Student: The target is cysteine desulfurase from Oscillospiraceae: MNIHYLDNSATTQVCQEAADAAYRMMRENYGNPSSLHKVGIQAETAVEEARGIIADALNVQPKTIYFTSGGTEANNTALFGAAQALRRRGDRVIVSAVEHSSVYESAKRLGELGFDVQFAPVTDRGVVDIDALKALLTDKTILVSIMTVNNETGAVQPIEQIAKLVHKNCPEALFHSDAVQAFGKLPVKPKKWGVDLMSVSAHKIHGAKGCGALYIRDGARILPLLYGGEQQKKLRPGTESAPLIAAFATAVGFLNLSQNADHIRELNRCALEKLQALEGVTINSPTDALPYIINISVNGIRSETMLHHLEENGVYVSSSSACAKGKRSYVLEAMGLSDDRIDSSLRISFSRYNTTEDIDALIEGLQSGIATLQRK

The starting minibinder is: MSESERRNEEVDESLRRRIAWAEQQLDDLDRMGKSEDEDEQEEQEQRKKMLKGFLRFLKILLAM

Predicted starting complex, target first:
Amino acid sequence: MNIHYLDNSATTQVCQEAADAAYRMMRENYGNPSSLHKVGIQAETAVEEARGIIADALNVQPKTIYFTSGGTEANNTALFGAAQALRRRGDRVIVSAVEHSSVYESAKRLGELGFDVQFAPVTDRGVVDIDALKALLTDKTILVSIMTVNNETGAVQPIEQIAKLVHKNCPEALFHSDAVQAFGKLPVKPKKWGVDLMSVSAHKIHGAKGCGALYIRDGARILPLLYGGEQQKKLRPGTESAPLIAAFATAVGFLNLSQNADHIRELNRCALEKLQALEGVTINSPTDALPYIINISVNGIRSETMLHHLEENGVYVSSSSACAKGKRSYVLEAMGLSDDRIDSSLRISFSRYNTTEDIDALIEGLQSGIATLQRK
Amino acid sequence: MSESERRNEEVDESLRRRIAWAEQQLDDLDRMGKSEDEDEQEEQEQRKKMLKGFLRFLKILLAM
Repeated sequence: MNIHYLDNSATTQVCQEAADAAYRMMRENYGNPSSLHKVGIQAETAVEEARGIIADALNVQPKTIYFTSGGTEANNTALFGAAQALRRRGDRVIVSAVEHSSVYESAKRLGELGFDVQFAPVTDRGVVDIDALKALLTDKTILVSIMTVNNETGAVQPIEQIAKLVHKNCPEALFHSDAVQAFGKLPVKPKKWGVDLMSVSAHKIHGAKGCGALYIRDGARILPLLYGGEQQKKLRPGTESAPLIAAFATAVGFLNLSQNADHIRELNRCALEKLQALEGVTINSPTDALPYIINISVNGIRSETMLHHLEENGVYVSSSSACAKGKRSYVLEAMGLSDDRIDSSLRISFSRYNTTEDIDALIEGLQSGIATLQRK
Repeated sequence: MSESERRNEEVDESLRRRIAWAEQQLDDLDRMGKSEDEDEQEEQEQRKKMLKGFLRFLKILLAM
């Protein structure tokens, strides 16, 4: 049975070139970058060139890039580091209602620590309500954190517009954007947009799990999340994960945004046409969503049931709802979707390696599921 | 040839192919010339800069 992997927004297969780079760093260029001898210097040189590649992909300077263990660490560093560094200037922290769990849970924890945490609402398209956000901004606002692209729906936030709004109303606040779903899939320009902190991850673009990065604008000061040695200007101590960093830089170096965008737009167009032809299927993603991500609802069939059925037919997607007991997507709730649409929702997500054969397998699996599965 | 030596030769070949690929990408960008679209021109310049850094990085991995 062929594997039709359509869960690429959860994680991706490491591309061969990234795996080869990691292997080289594990077996041949294995020095500790902190060591002063030539074996250490060789590793440090590779790590610093990798930092330059990530920086160039963001059009920023290498000194603004800090490697992390992934998007979760980068998000935690951004939220806790910024909030604690700025606590004497105010206590209000604003996140969107649709953030990834690593931002959402970090924000909740900041609330438990005494910060005034506010959740900016979104429209029914999953885009931040600008007027509502503006109403939340005060002279006590120290951090605003709004993801670039939503991981469940693909909704794209107007980050440049929001950054301007935040800096106009709260010039001493920091603006963070979780760009994990955007990086390597659309042009991401944190410096041009006015973003102070930006999180990226390797495993969503065919780099290895366990690596990510945080962009910190020169002049923005945050406290470290981790404490230890001198690595990465003491902001992120610990021996650099050189094999994973090399895989990350390699995955980024192979990106061809325009070619990939053309391919994915064609897959998206094909998939939407066929999904819309299925009776009982509703598209939840806005029409201008990132084309890598399509969120749907299958009327009357629990997402967990359909997900298992698709798996039996070699098709792998994600569910927005994990169980029958009301672990519902707060993202879809914030968009105002009905309980039926939330409970039957699925996320389909492409990589550049997908083809129309994967779409055909998905459609066949959905058709058989609609015909045979128990309605909720 | 040991399994480790075989794996290293495969990685060397992959790196040489990727170096050639990066060099071709840079040549293609040089032949395209300037774009009248300001955003497209900025993206081309950003990509060229990244590819030059990537080429240096691949050569470091190959040289060991």

Tutor: Every structure and effect on binding here is a computational judgment from a prediction model, not a measurement.

Student: What does Phe57→Ala/Leu62→Gln do in the binder's second helix?

Tutor: It is predicted to destabilize the complex greatly. Phe57 sits against target Ala46, Glu49, Ile53, Ala246 and Ala249, whereas Leu62 only grazes target Arg24. The mutant cannot be placed reliably, probably because alanine leaves that largely nonpolar patch unfilled, though the edits aren't tested separately.

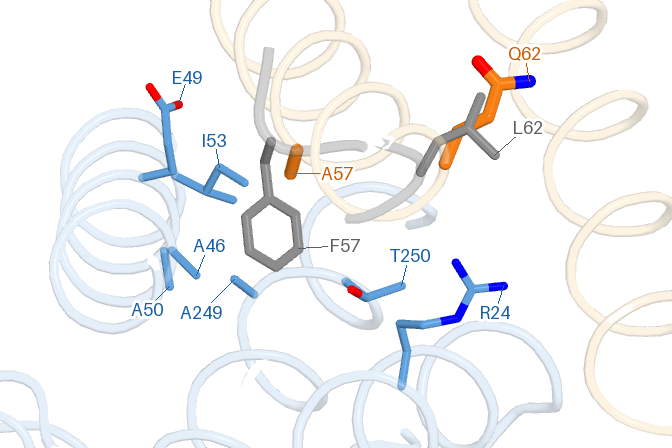
Phe57→Ala/Leu62→Gln, with old side chains gray, new ones orange, and target residues, including Arg24 and Ile53, blue. These views use one predicted model apiece and draw its polar contacts as dashes; the text goes by what most predictions agree on, which may be fewer bonds.

Student: And Arg18→Lys/Gly53→Trp, one in each helix?

Tutor: A large predicted loss. Lys18 keeps arginine's salt bridge to target Glu17 and its contact with Phe254. Where glycine hardly touched, Trp53 meets target Glu49, Gly52, Asp56 and Pro62, while binder Phe54 loses target Ile53. The added bulk may disturb neighboring packing.

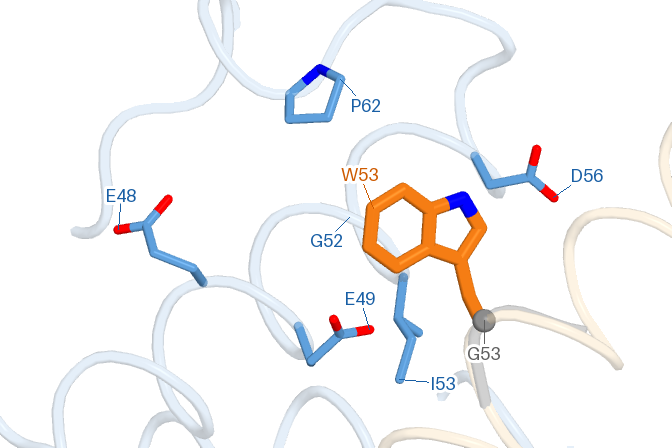
Gly53→Trp beside target Glu49, Gly52, Asp56 and Pro62.

Student: What about Asn8→Tyr/Val11→Arg/Met50→Tyr?

Tutor: This mutant is far inferior by the score. In the parent sequence, Asn8 hydrogen-bonds to target Glu28, Val11 rests on target Asp20 and Arg24, and Met50 on target Ile53, Asp56 and Gly253. The larger replacements may not fit, but no dependable arrangement emerges to show which matters.

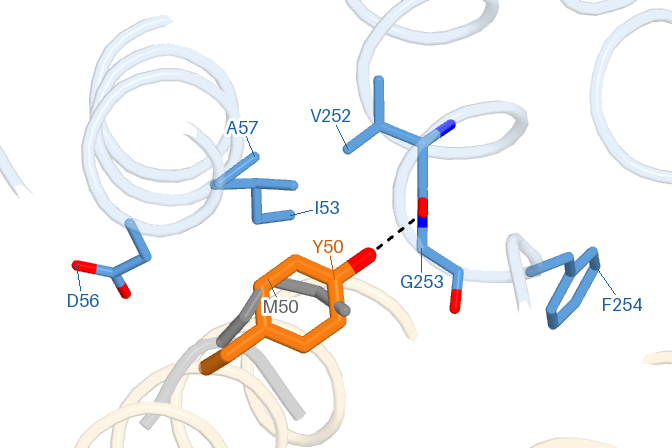
Met50→Tyr near target Ile53, Asp56 and Gly253.

Student: How does Glu23→Arg/Leu26→Ile/Phe57→Met fare?

Tutor: About level by the score, so the parent sequence stays. Positions 23 and 26 make no lasting target contact either way. Met57 keeps target Glu49, Ile53 and Ala249, trading Ala46 and Ala246 for Ala50 and Thr250. A flexible nonpolar chain apparently can replace the ring.

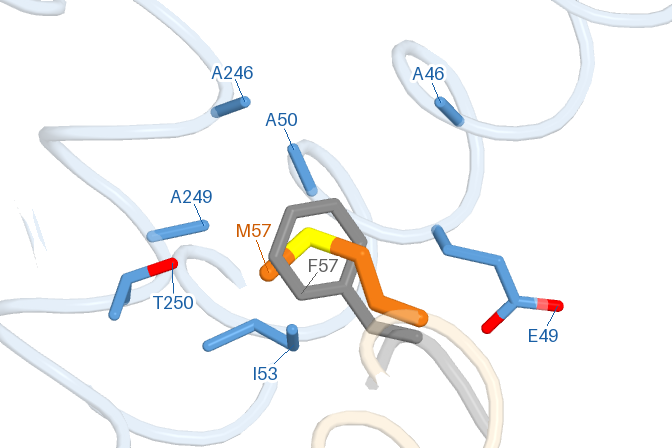
Phe57→Met among target Glu49, Ala50, Ile53 and Ala249.

Student: What happens with Asn8→Val/Met64→His?

Tutor: It is expected to reduce affinity. Val8 still touches target Glu28 but lacks asparagine's hydrogen bond. At the binder's tail, His64 contacts target Glu28 instead of Arg24 and Asn29. Either change could be responsible.

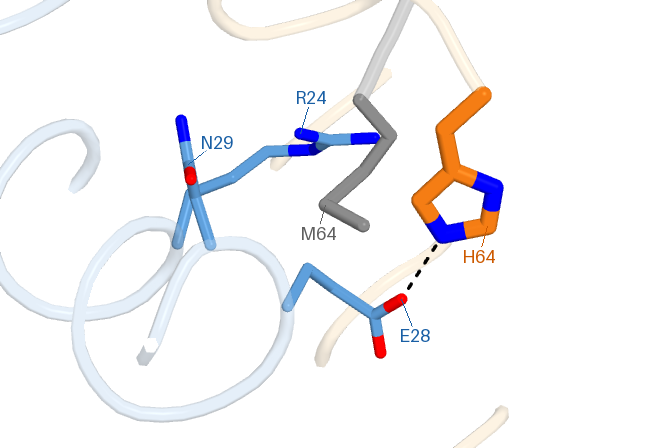
Met64→His with target Arg24, Glu28 and Asn29.

Student: And Arg18→Met/Phe57→Met?

Tutor: A large predicted gain, making this the parent sequence. Met18 gives up the salt bridge but still lies against target Glu17 and Phe254, and Met57 packs as in the earlier mutant. Since that one was level, Met18 is the likelier contributor, perhaps because an uncharged chain suits Phe254's surroundings.

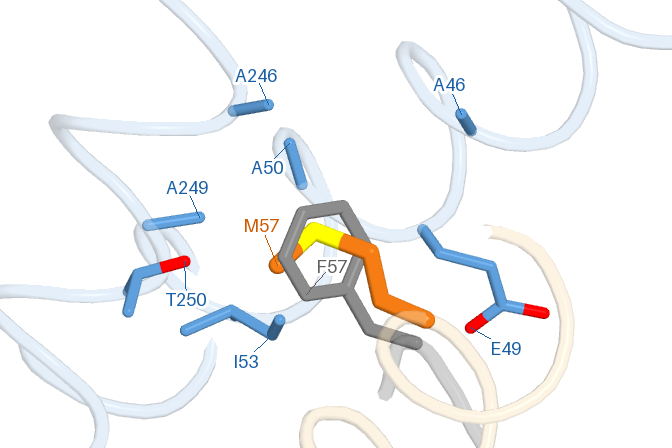
Phe57→Met facing target Ile53, Ala249 and Thr250.

Student: What comes of Arg7→Tyr/Val11→Ala/Met57→Ala?

Tutor: Affinity is expected to fall sharply. Tyr7 keeps the contact with target Tyr23, but Ala11 loses target Asp20 and Tyr23 and scarcely reaches Arg24. Ala57 only brushes target Glu49 and Ile53. Lost packing on both helices is the likely cost.

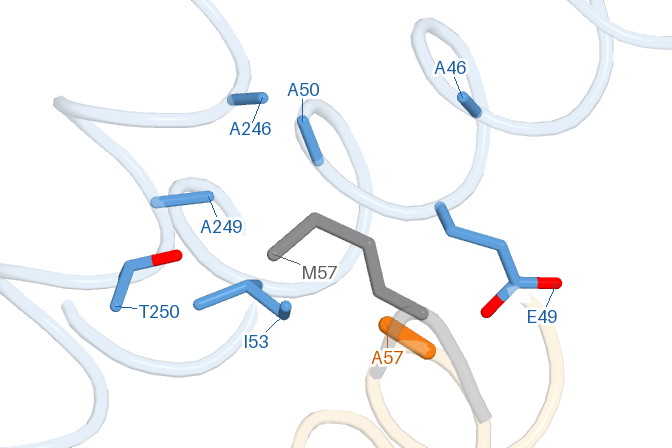
Met57→Ala near target Glu49, Ile53 and Ala249.

Student: How about Leu15→Ala/Glu43→Gln?

Tutor: It is predicted to destabilize the complex markedly. Ala15 loses leucine's light touch on target Arg24. Gln43 stays against target Pro187 but, being neutral, forfeits the salt bridge to Lys189. These modest changes don't fully explain so large a drop.

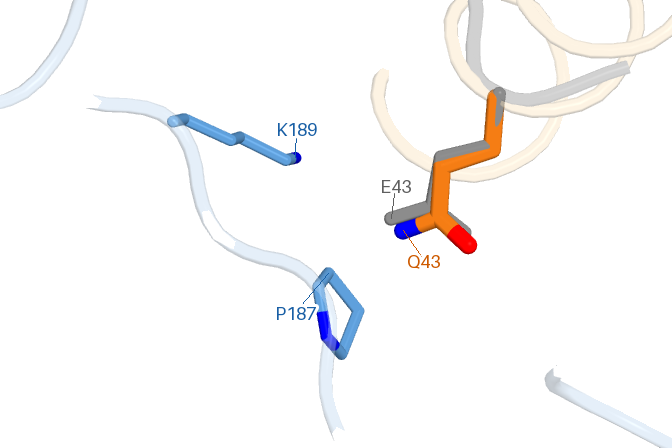
Glu43→Gln beside target Pro187 and Lys189.

Student: And Glu9→Gln/Asp12→Asn, in the first helix?

Tutor: Essentially no predicted change, and neither is kept. Position 9 stays clear of the target. Asn12 replaces the salt bridge to target Arg24 with a hydrogen bond, suggesting that a neutral polar partner suffices.

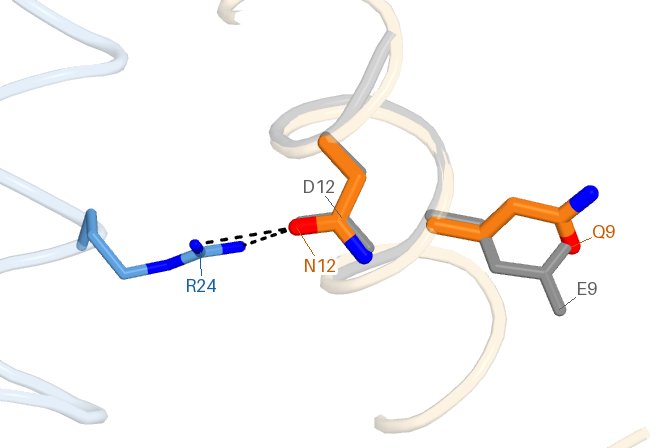
Glu9→Gln/Asp12→Asn with target Arg24.

Student: What does Asp12→Ser/Gln25→Glu/Met50→Val do?

Tutor: It is superior by the score and becomes the parent sequence. Ser12 hydrogen-bonds to target Arg24 in place of the salt bridge, and position 25 still only skims target Asn256. Val50 keeps target Asp56, leaving Ile53 and Gly253 for Ala57. Binder Glu42 also takes over from binder Glu43 in pairing with target Lys189. No single edit can be credited.

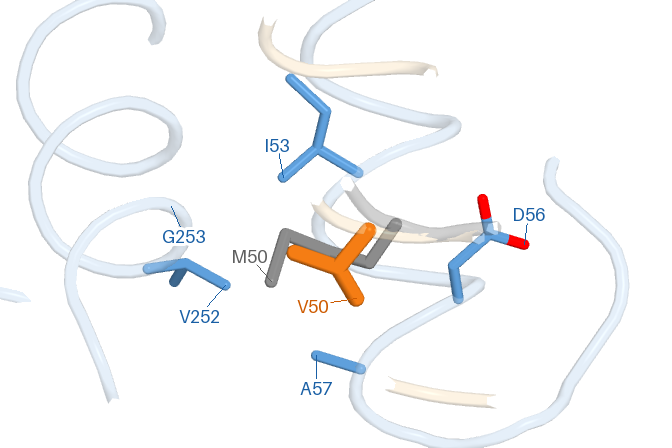
Met50→Val by target Ile53, Asp56 and Ala57.

Student: What about Met18→Gln/Trp21→Tyr?

Tutor: The score is about the same, so the parent sequence stands. Gln18 retains target Glu17 and Phe254, adding a hydrogen bond to Glu17's backbone. Tyr21 keeps target Phe254 but loses Gly253. Position 18 apparently accepts a long neutral chain even when it is polar.

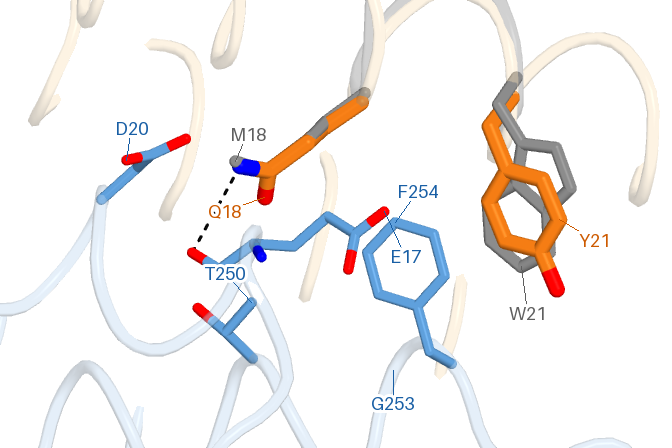
Met18→Gln/Trp21→Tyr near target Glu17, Gly253 and Phe254.

Student: And Leu61→Tyr/Met64→Asp, near the binder's end?

Tutor: That brings a predicted loss. Tyr61 preserves leucine's contacts with target Ala21, Arg24 and Met25 and adds Ala246. Asp64 lets go of target Glu28, Asn29 and Gln42. A short acid may be unwelcome near Glu28, though tyrosine's bulk could also contribute.

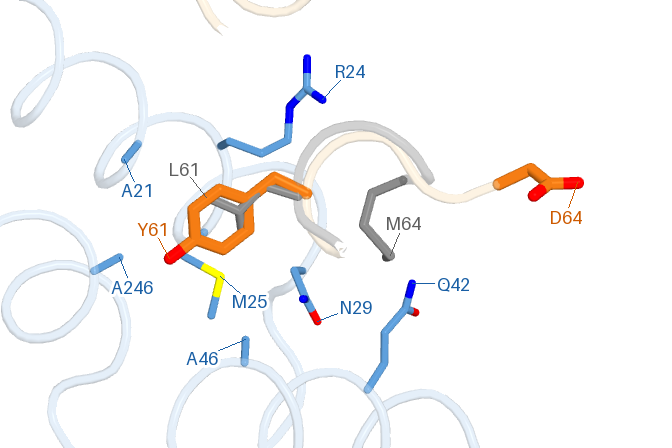
Leu61→Tyr/Met64→Asp with target Arg24, Met25, Asn29 and Gln42.

Student: How does Arg7→Leu/Arg56→Lys/Met64→Thr compare?

Tutor: Predicted affinity hardly moves, and the edits are dropped. Leu7 and Lys56 still touch target Tyr23 and Glu49 respectively, but the salt bridges to target Asp20 and Glu49 disappear, so these seem dispensable. Thr64 holds target Glu28 and Asn29 while losing Gln42.

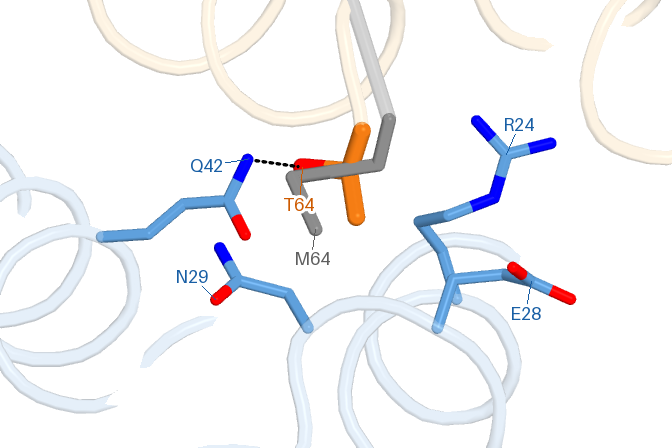
Met64→Thr beside target Glu28, Asn29 and Gln42.

Student: What of Ser12→Tyr/Leu62→Lys?

Tutor: It roughly ties by the score, leaving the parent sequence in place. Tyr12 loses serine's hydrogen bond to target Arg24, and binder Asn8 loses its bonds there too. Lys62's backbone gains one to that arginine, which may compensate.

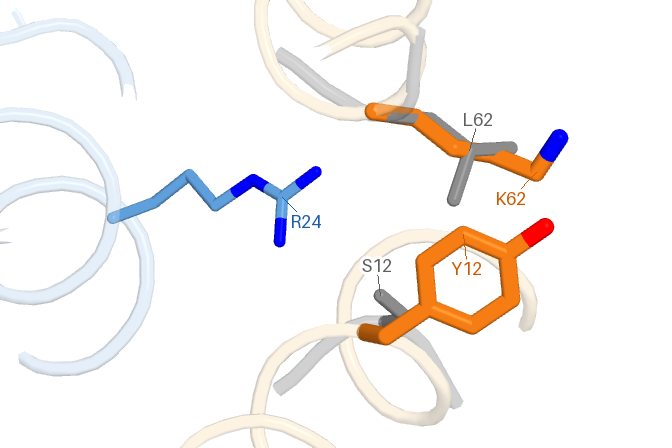
Ser12→Tyr/Leu62→Lys around target Arg24.

Student: And Val11→Glu/Met18→Val?

Tutor: This is expected to reduce affinity greatly. Glu11 loses valine's contact with target Arg24 and puts a negative charge beside target Asp20, so repulsion is a plausible cause. Val18 still reaches target Glu17 and Phe254, although its shorter, branched shape may share the blame.

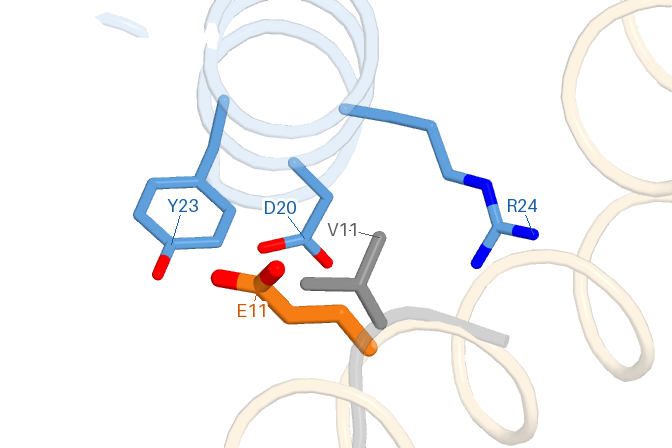
Val11→Glu near target Asp20, Tyr23 and Arg24.

Student: What happens with Val50→Lys/Met57→Glu?

Tutor: The mutant is far inferior by the score. In the parent sequence, Val50 lies on target Asp56 and Ala57, and Met57 on target Glu49, Ala50, Ile53 and Ala249. No trustworthy placement results, so the reason is an inference: Glu57 would bury a charge in a mostly nonpolar patch next to another acid.

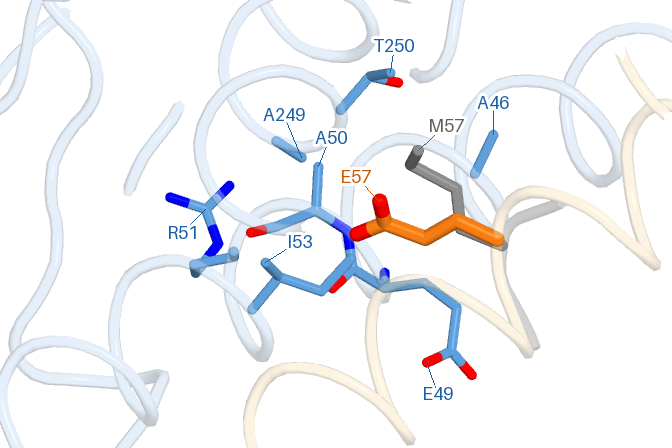
Met57→Glu, overlaid on the parent sequence's pose, with target Glu49, Ile53 and Ala249.

Student: Which design is best overall?

Tutor: The one carrying Asp12→Ser/Arg18→Met/Gln25→Glu/Met50→Val/Phe57→Met. It is far superior to the start by the score, with a confidently predicted interface: MSESERRNEEVSESLRRMIAWAEQELDDLDRMGKSEDEDEQEEQEQRKKVLKGFLRMLKILLAM

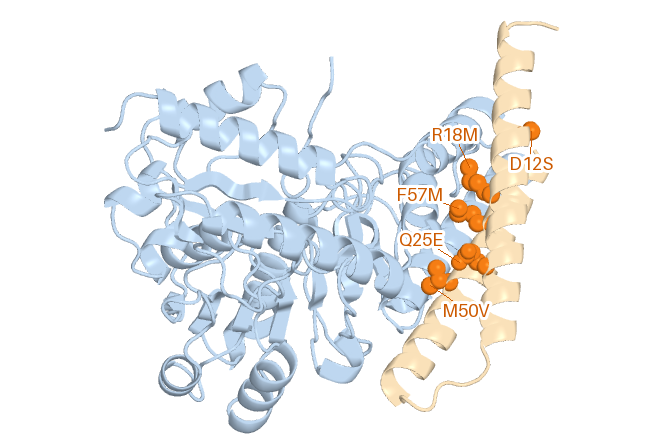
The final complex, with the target pale blue, the binder pale orange and side chains that differ from the start as orange spheres.

Student: So what does this target want from a binder?

Tutor: The predictions favor a sizeable nonpolar side chain, methionine or phenylalanine, at binder position 57, against target Ile53 and Ala249. They also favor a long uncharged one at 18, beside target Phe254, and valine at 11, over target Asp20, Tyr23 and Arg24. Binder Trp21, Val50, Phe54 and Leu61 extend the packing.

On the polar side, binder Asn8 and Ser12 hydrogen-bond to target Arg24, though position 12 is tolerant, and methionine or threonine at 64 keeps contact with target Asn29. Several salt bridges appear optional.

Because the edits came in groups, the warnings are inferences. The predictions disfavor alanine or glutamate at binder positions 11 and 57, tryptophan at 53, aspartate or histidine at 64, and giving up Leu15 and Glu43 together.